# Nanobody design against a YciI-like protein

The target is a YciI-like protein from Pseudomonadota.

Target sequence: MKNIFVVILRYIVPIETIDEYRSAHLNFLDHLYTKGVFITSGTQNPRSGGIMLAKAENRSALKTILAEDPFNVHNLAEYQIIEFTPTRYSEKFKAILDETQ

Starting nanobody, numbered sequentially along the chain: QVQLVESGGGSVQAGGSLRLSCAASGSLSGISVLGWFRQAPGKEREGVAALDTRDGSTYYANSVKGRFTVSLDNAKNTVYLQMNSLKPEDTALYYCAAARWEILQPLSLGMYNYWGQGTQVTVSA

This is the structural model for those sequences.
């Protein structure tokens, strides 16, 4: 069973600039959803950044993936990564944990 | 709760060396990244060097690569910055910082949880 990563983005530019790159960022995420890397993602409330929940082989693999995010490439956000091992979960979430990437 | 206290700053002529120390009170077991930052008068604080405590990886700003070395002494809970071949542009207040969680860009200051008070380094031409 792979570990789960919480990725926290903090915007470091005005929202208008974030919006200019939003489509590119969403395309990046869509590609990785197809590969099973991201489980869910969303904008923080209030809108100051984003949160992603990911499955990855390891911390280094995830960092390589995130380096290609347009928000990182254009220096629009700072990223914090929190890894944890799921020890308790709902039955519906178990299917996500058991999926092979 | 980690408290960080820097020392080892001072005045030195260009070409000289200094070693900065940052003593941590409390356990480093919950710390993922240790970093050195600096702020020159009238400028923004910037990342200088960082060390990942889990795998020992080090990161350096381009302006200090080959001249500065960051290291950690786990037995003393002390992180060091060895600064060689110092230049006047290295003059700044140097801060030690620690982060609980891993940071994608370890030289970016936004995700660091704990900060020292700083130690002054002055490099004369």

Every structure and binding outcome here comes from prediction, and nothing was measured.

## The binder's CDR3 and CDR2 loops

The first design made two substitutions in the nanobody's CDR3, L104I and M111L, and the modelled interface deteriorated. Both kept a greasy side chain while changing its shape. Neither this design nor the starting sequence could be placed reliably on the target, so no contact explained the difference. The start remained the incumbent, the best design so far.

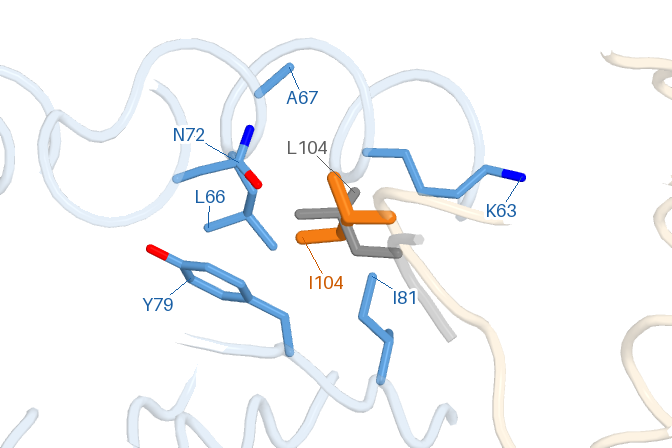
L104I beside target K63, L66 and Y79, with the old side chain gray, the new one orange and the target's residues blue. In every panel, a dashed line is a polar contact in that particular model; a bond that most other predictions lack is treated as absent in the text.

G110K also made the modelled interface worse. It replaced a flexible CDR3 glycine with a long, positively charged lysine, and the binder's position stayed uncertain.

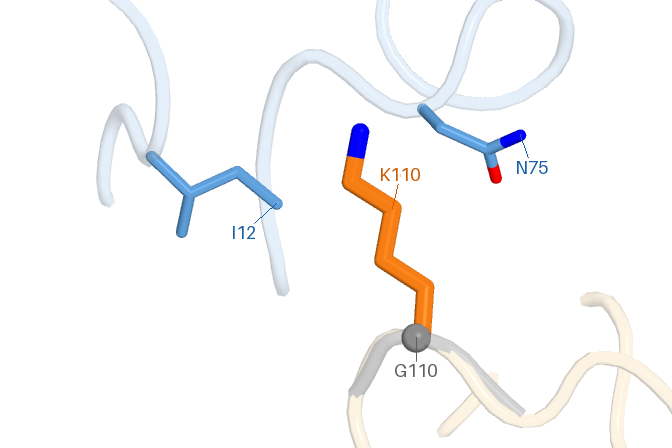
G110K near target I12 and N75, with the old binder laid onto the new pose.

With L104I alone, the modelled interface again deteriorated. Isoleucine branches closer to the backbone than leucine does, but there was no dependable complex to show whether that mattered.

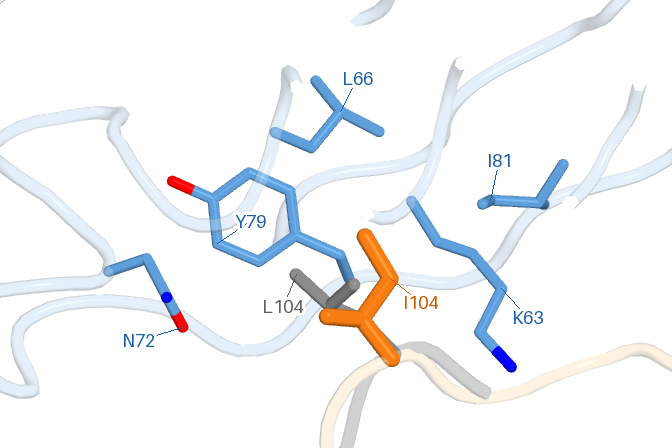
L104I with target K63, L66, N72, Y79 and I81.

Combining R54K in CDR2 with E102T, L104V and G110A in CDR3 gave a poorer modelled interface. The set removed a negative charge, shortened a leucine and restricted the backbone at 110, without yielding a clear binding mode.

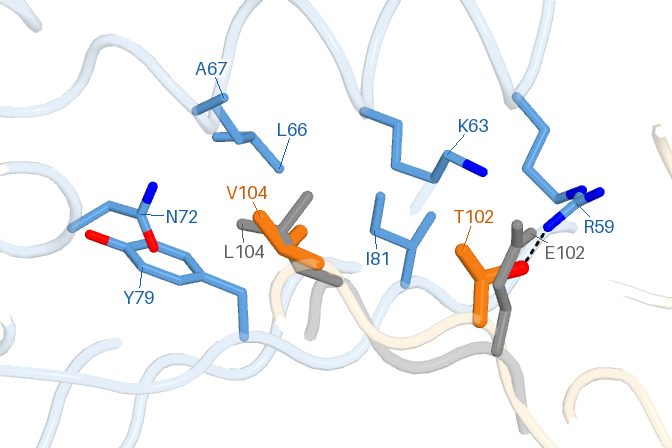
E102T and L104V with target R59, K63, L66 and Y79.

Next came I103L, S108L, L109D and G110I, and the modelled interface deteriorated. These moved hydrophobic bulk around CDR3 and added an acid, but the placement was too doubtful to blame any one change.

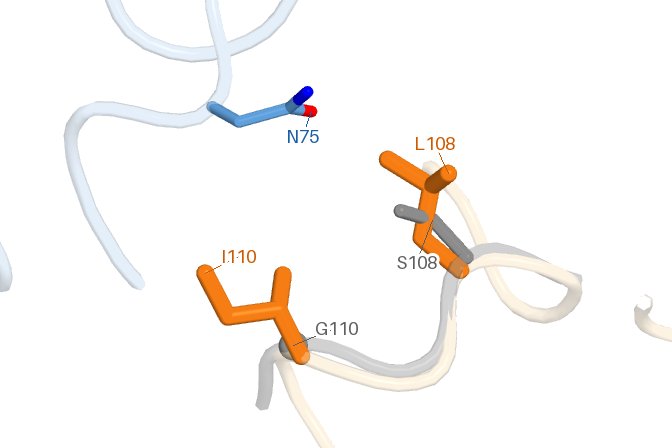
G110I and S108L near target N75, with the old binder laid onto the new pose.

The modelled interface worsened with I103V and Q105D. A smaller hydrophobic residue and a new negative charge still left the nanobody without a defined site.

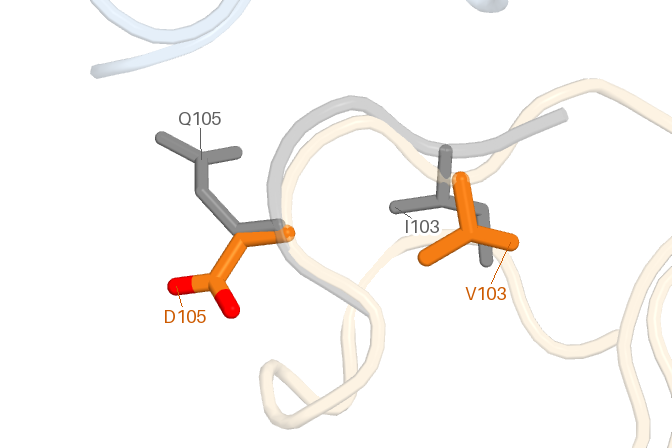
Q105D and I103V, with the old binder laid onto the new pose and no target residue close enough to draw.

Q105Y with M111K likewise set the modelled interface back. An aromatic ring replaced an amide and a charge replaced a hydrophobic methionine, with no trustworthy contacts to interpret.

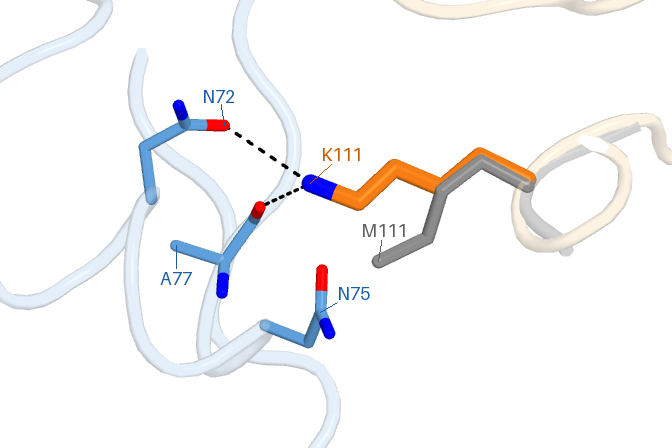
M111K near target N72, N75 and A77, with the old binder laid onto the new pose.

Under R54S, R100T, I103Q and M111K, the modelled interface deteriorated. Exchanging two arginines for small polar residues and making two hydrophobic positions polar did not settle the docking. The starting sequence was still the incumbent.

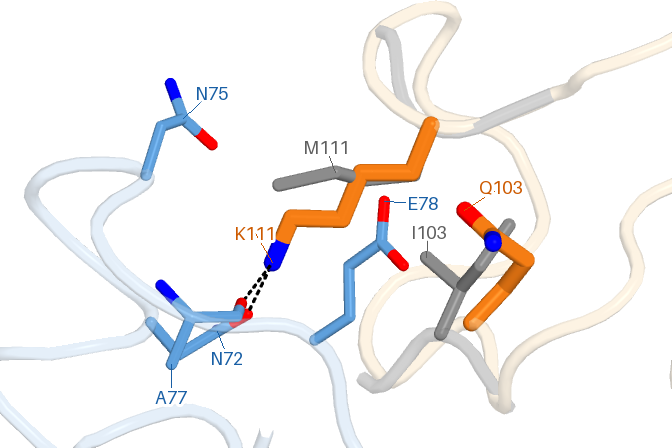
M111K and I103Q near target N72, N75, A77 and E78, with the old binder laid onto the new pose.

## The target's strands and neighboring helical residues

W101F and M111F together improved the modelled interface greatly. The nanobody now had a well-defined position, with its F101 resting against target Q80 and I82, and its F111 lying across target I8, R10, E78, Y79 and Q80.

All of those target residues sit in strands. A flat phenyl ring can cover both hydrophobic side chains and the carbon stems of polar ones, which probably suited this mixed surface. Neither substitution was tested alone, so they shared the credit, and both went into the new incumbent.

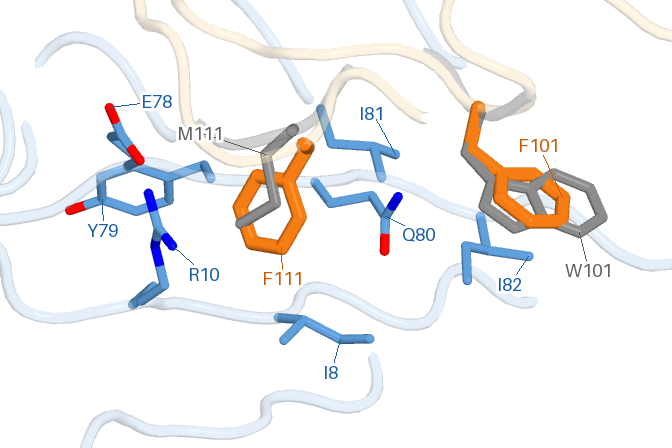
M111F and W101F with target I8, R10, E78, Y79, Q80 and I82.

R54N, D55S, L104K and Q105L caused a large deterioration in the modelled interface, and the defined binding mode vanished. In the incumbent, binder L104 nestled among target K63, L66, N72 and Y79, and its backbone hydrogen-bonded to that of Y79. Binder Q105 hydrogen-bonded to target N72, while binder R54 lay against target R59 and D55 just grazed it.

Lysine at 104 would bring a positive charge into a partly hydrophobic site beside target K63. That was a plausible cause, although the other substitutions could have contributed.

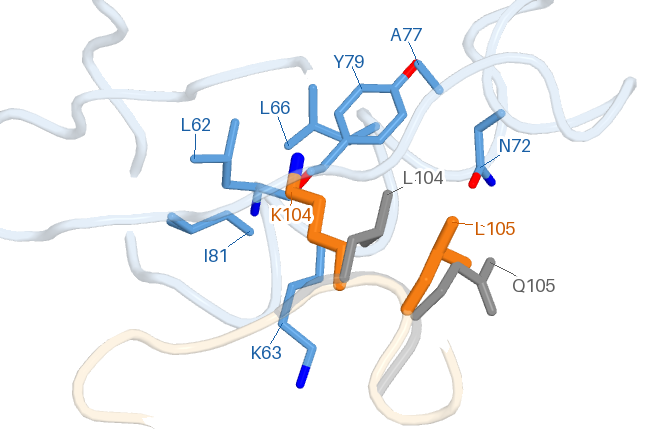
L104K and Q105L with target K63, L66, N72 and Y79, the variant laid onto the earlier design's pose.

The single substitution E102D improved the modelled interface. Like the glutamate, the shorter aspartate formed salt bridges with target R59 and K63, both helical residues, and kept a backbone-to-backbone hydrogen bond with target I81.

The contacts changed elsewhere: binder D52 gained a salt bridge to target K63, while binder L109 lost a backbone hydrogen bond to target E78. The shorter acid may have let the loops sit more favorably against the positive patch. D102 was carried forward.

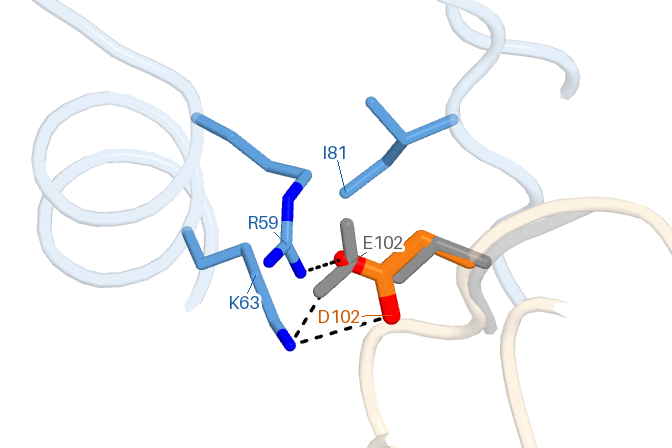
E102D with target R59, K63 and I81.

With D102Q and F111A, the modelled interface deteriorated sharply and the binder could no longer be placed with confidence. Neutral glutamine could not form the salt bridges to target R59 and K63, and alanine was too small to cover the strands as F111 had. Either loss might have been enough.

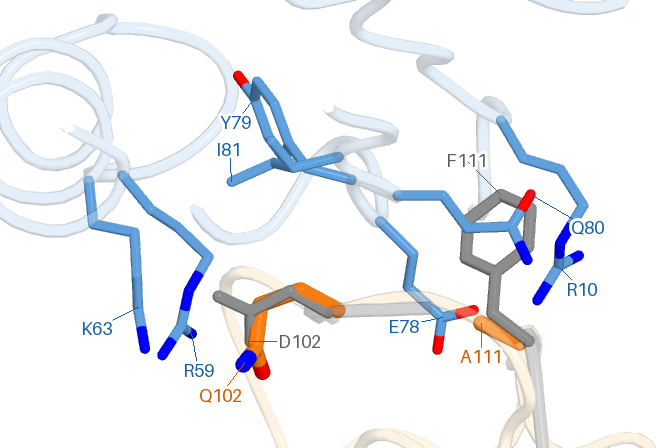
D102Q and F111A with target R10, R59, K63, E78 and Q80.

F101G, D102W, L104T and G110R left the modelled interface far worse, with no reliable docking. They removed the ring against target Q80 and I82, the acid between R59 and K63, and the leucine against L66 and Y79. Binder G110, whose backbone had hydrogen-bonded to target E78, also became a bulky arginine. With so much disturbed, no single cause stood out.

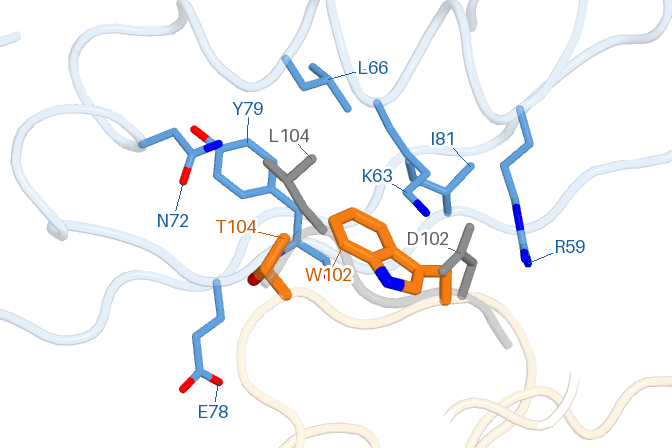
D102W and L104T with target R59, K63, L66 and Y79.

## Around target R59, N72 and E78

R54K on its own left the modelled interface essentially unchanged. Binder R54 had pressed against target R59, putting like charges close together, whereas lysine only brushed it. The salt bridge from binder D52 to target K63 was also lost, perhaps offsetting any relief from repulsion. The incumbent kept its place.

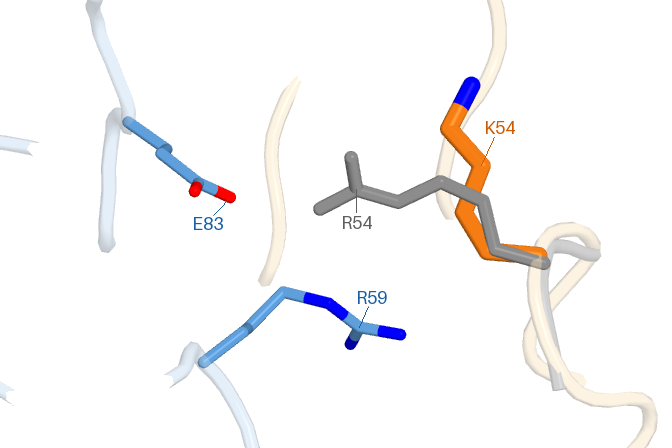
R54K with target R59 and E83.

When R54K came with Q105I, S108M and N113D, the modelled interface improved. Binder K54 lay against target R59 without the close approach of charges seen with arginine. I105 gave up glutamine's hydrogen bond to target N72 and made only light contact there. M108 sat against target E78, as serine had, and position 113 made no consistent contact before or after.

Methionine may have covered the stem of E78 more fully, and the extra acid may have suited a positively charged site, but the contacts did not clearly explain the gain. All four substitutions entered the incumbent.

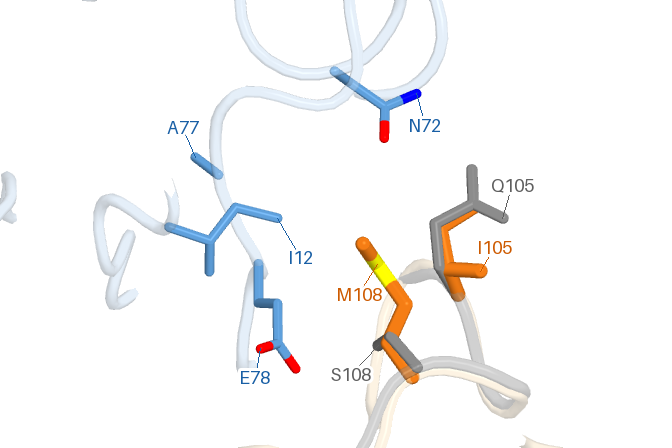
S108M and Q105I with target I12, N72, A77 and E78.

## CDR3 along the target's strands

The modelled interface deteriorated steeply with F101W, D102E, I103Q and G110K, and the binder's placement became uncertain. Glutamate at 102 had supported a defined complex earlier, and I103 had only skimmed target K63 and Y79, so the other changes were likelier causes. Tryptophan may have been too large for the spot beside target Q80 and I82. Lysine at 110 may have disturbed a backbone that hydrogen-bonded to target R10 and E78.

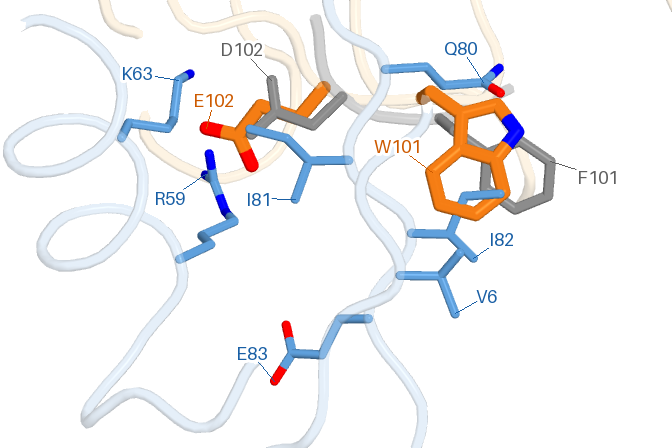
D102E and F101W with target R59, K63, Q80, I81 and I82, the variant laid onto the earlier design's pose.

L104H and F111I also produced a much poorer modelled interface, without a convincing binding mode. Histidine put a polar ring where leucine had fitted against target L66 and Y79. Isoleucine kept position 111 hydrophobic but lacked the broad, flat face that had spanned the strands. Their separate effects could not be told apart.

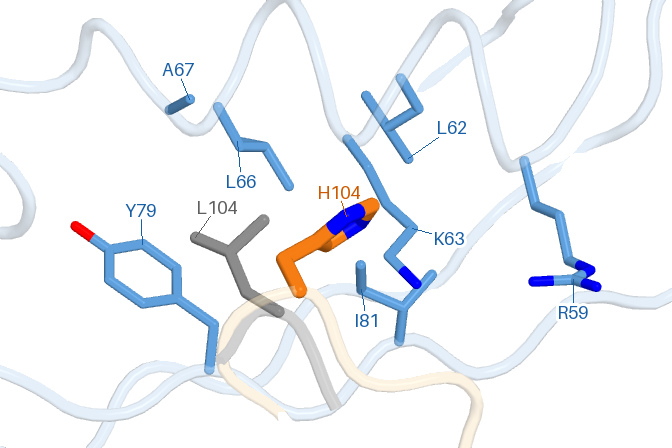
L104H with target K63, L66, A67 and Y79, the variant laid onto the earlier design's pose.

## The whole complex

The best design overall carried R54K, W101F, E102D, Q105I, S108M, M111F and N113D. Its modelled interface was far better than the start's and was predicted with confidence.

Final sequence: QVQLVESGGGSVQAGGSLRLSCAASGSLSGISVLGWFRQAPGKEREGVAALDTKDGSTYYANSVKGRFTVSLDNAKNTVYLQMNSLKPEDTALYYCAAARFDILIPLMLGFYDYWGQGTQVTVSA

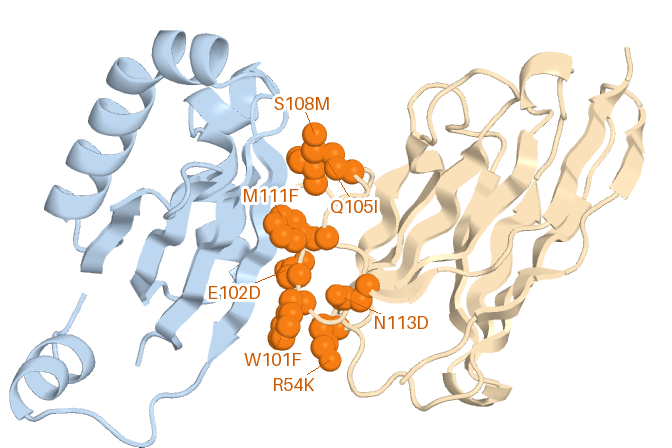
The final complex, with the target pale blue, the binder pale orange and side chains that differ from the start shown as orange spheres.

## What this target wants

The predictions favor a CDR3 that lies along the target's strands, with phenylalanine at binder 101 against target Q80 and I82, and another at 111 over I8, R10 and E78 to Q80. They favor leucine at 104, among target K63, L66, N72 and Y79. Backbone hydrogen bonds tie binder 102 to target I81, 104 to Y79, and G110 to R10 and E78.

Target R59 and K63 are best met with acids in these models. Aspartate was preferred to glutamate at binder 102, and CDR2's D52 and D55 added salt bridges to R59. Binder K54 and M108 also made contact, though their individual benefit was not established.

The predictions argue against losing either phenylalanine, neutralizing 102, making 104 polar or replacing G110 with a large residue. Most of those warnings come from combined substitutions, so they are firmer as a pattern than at any single position.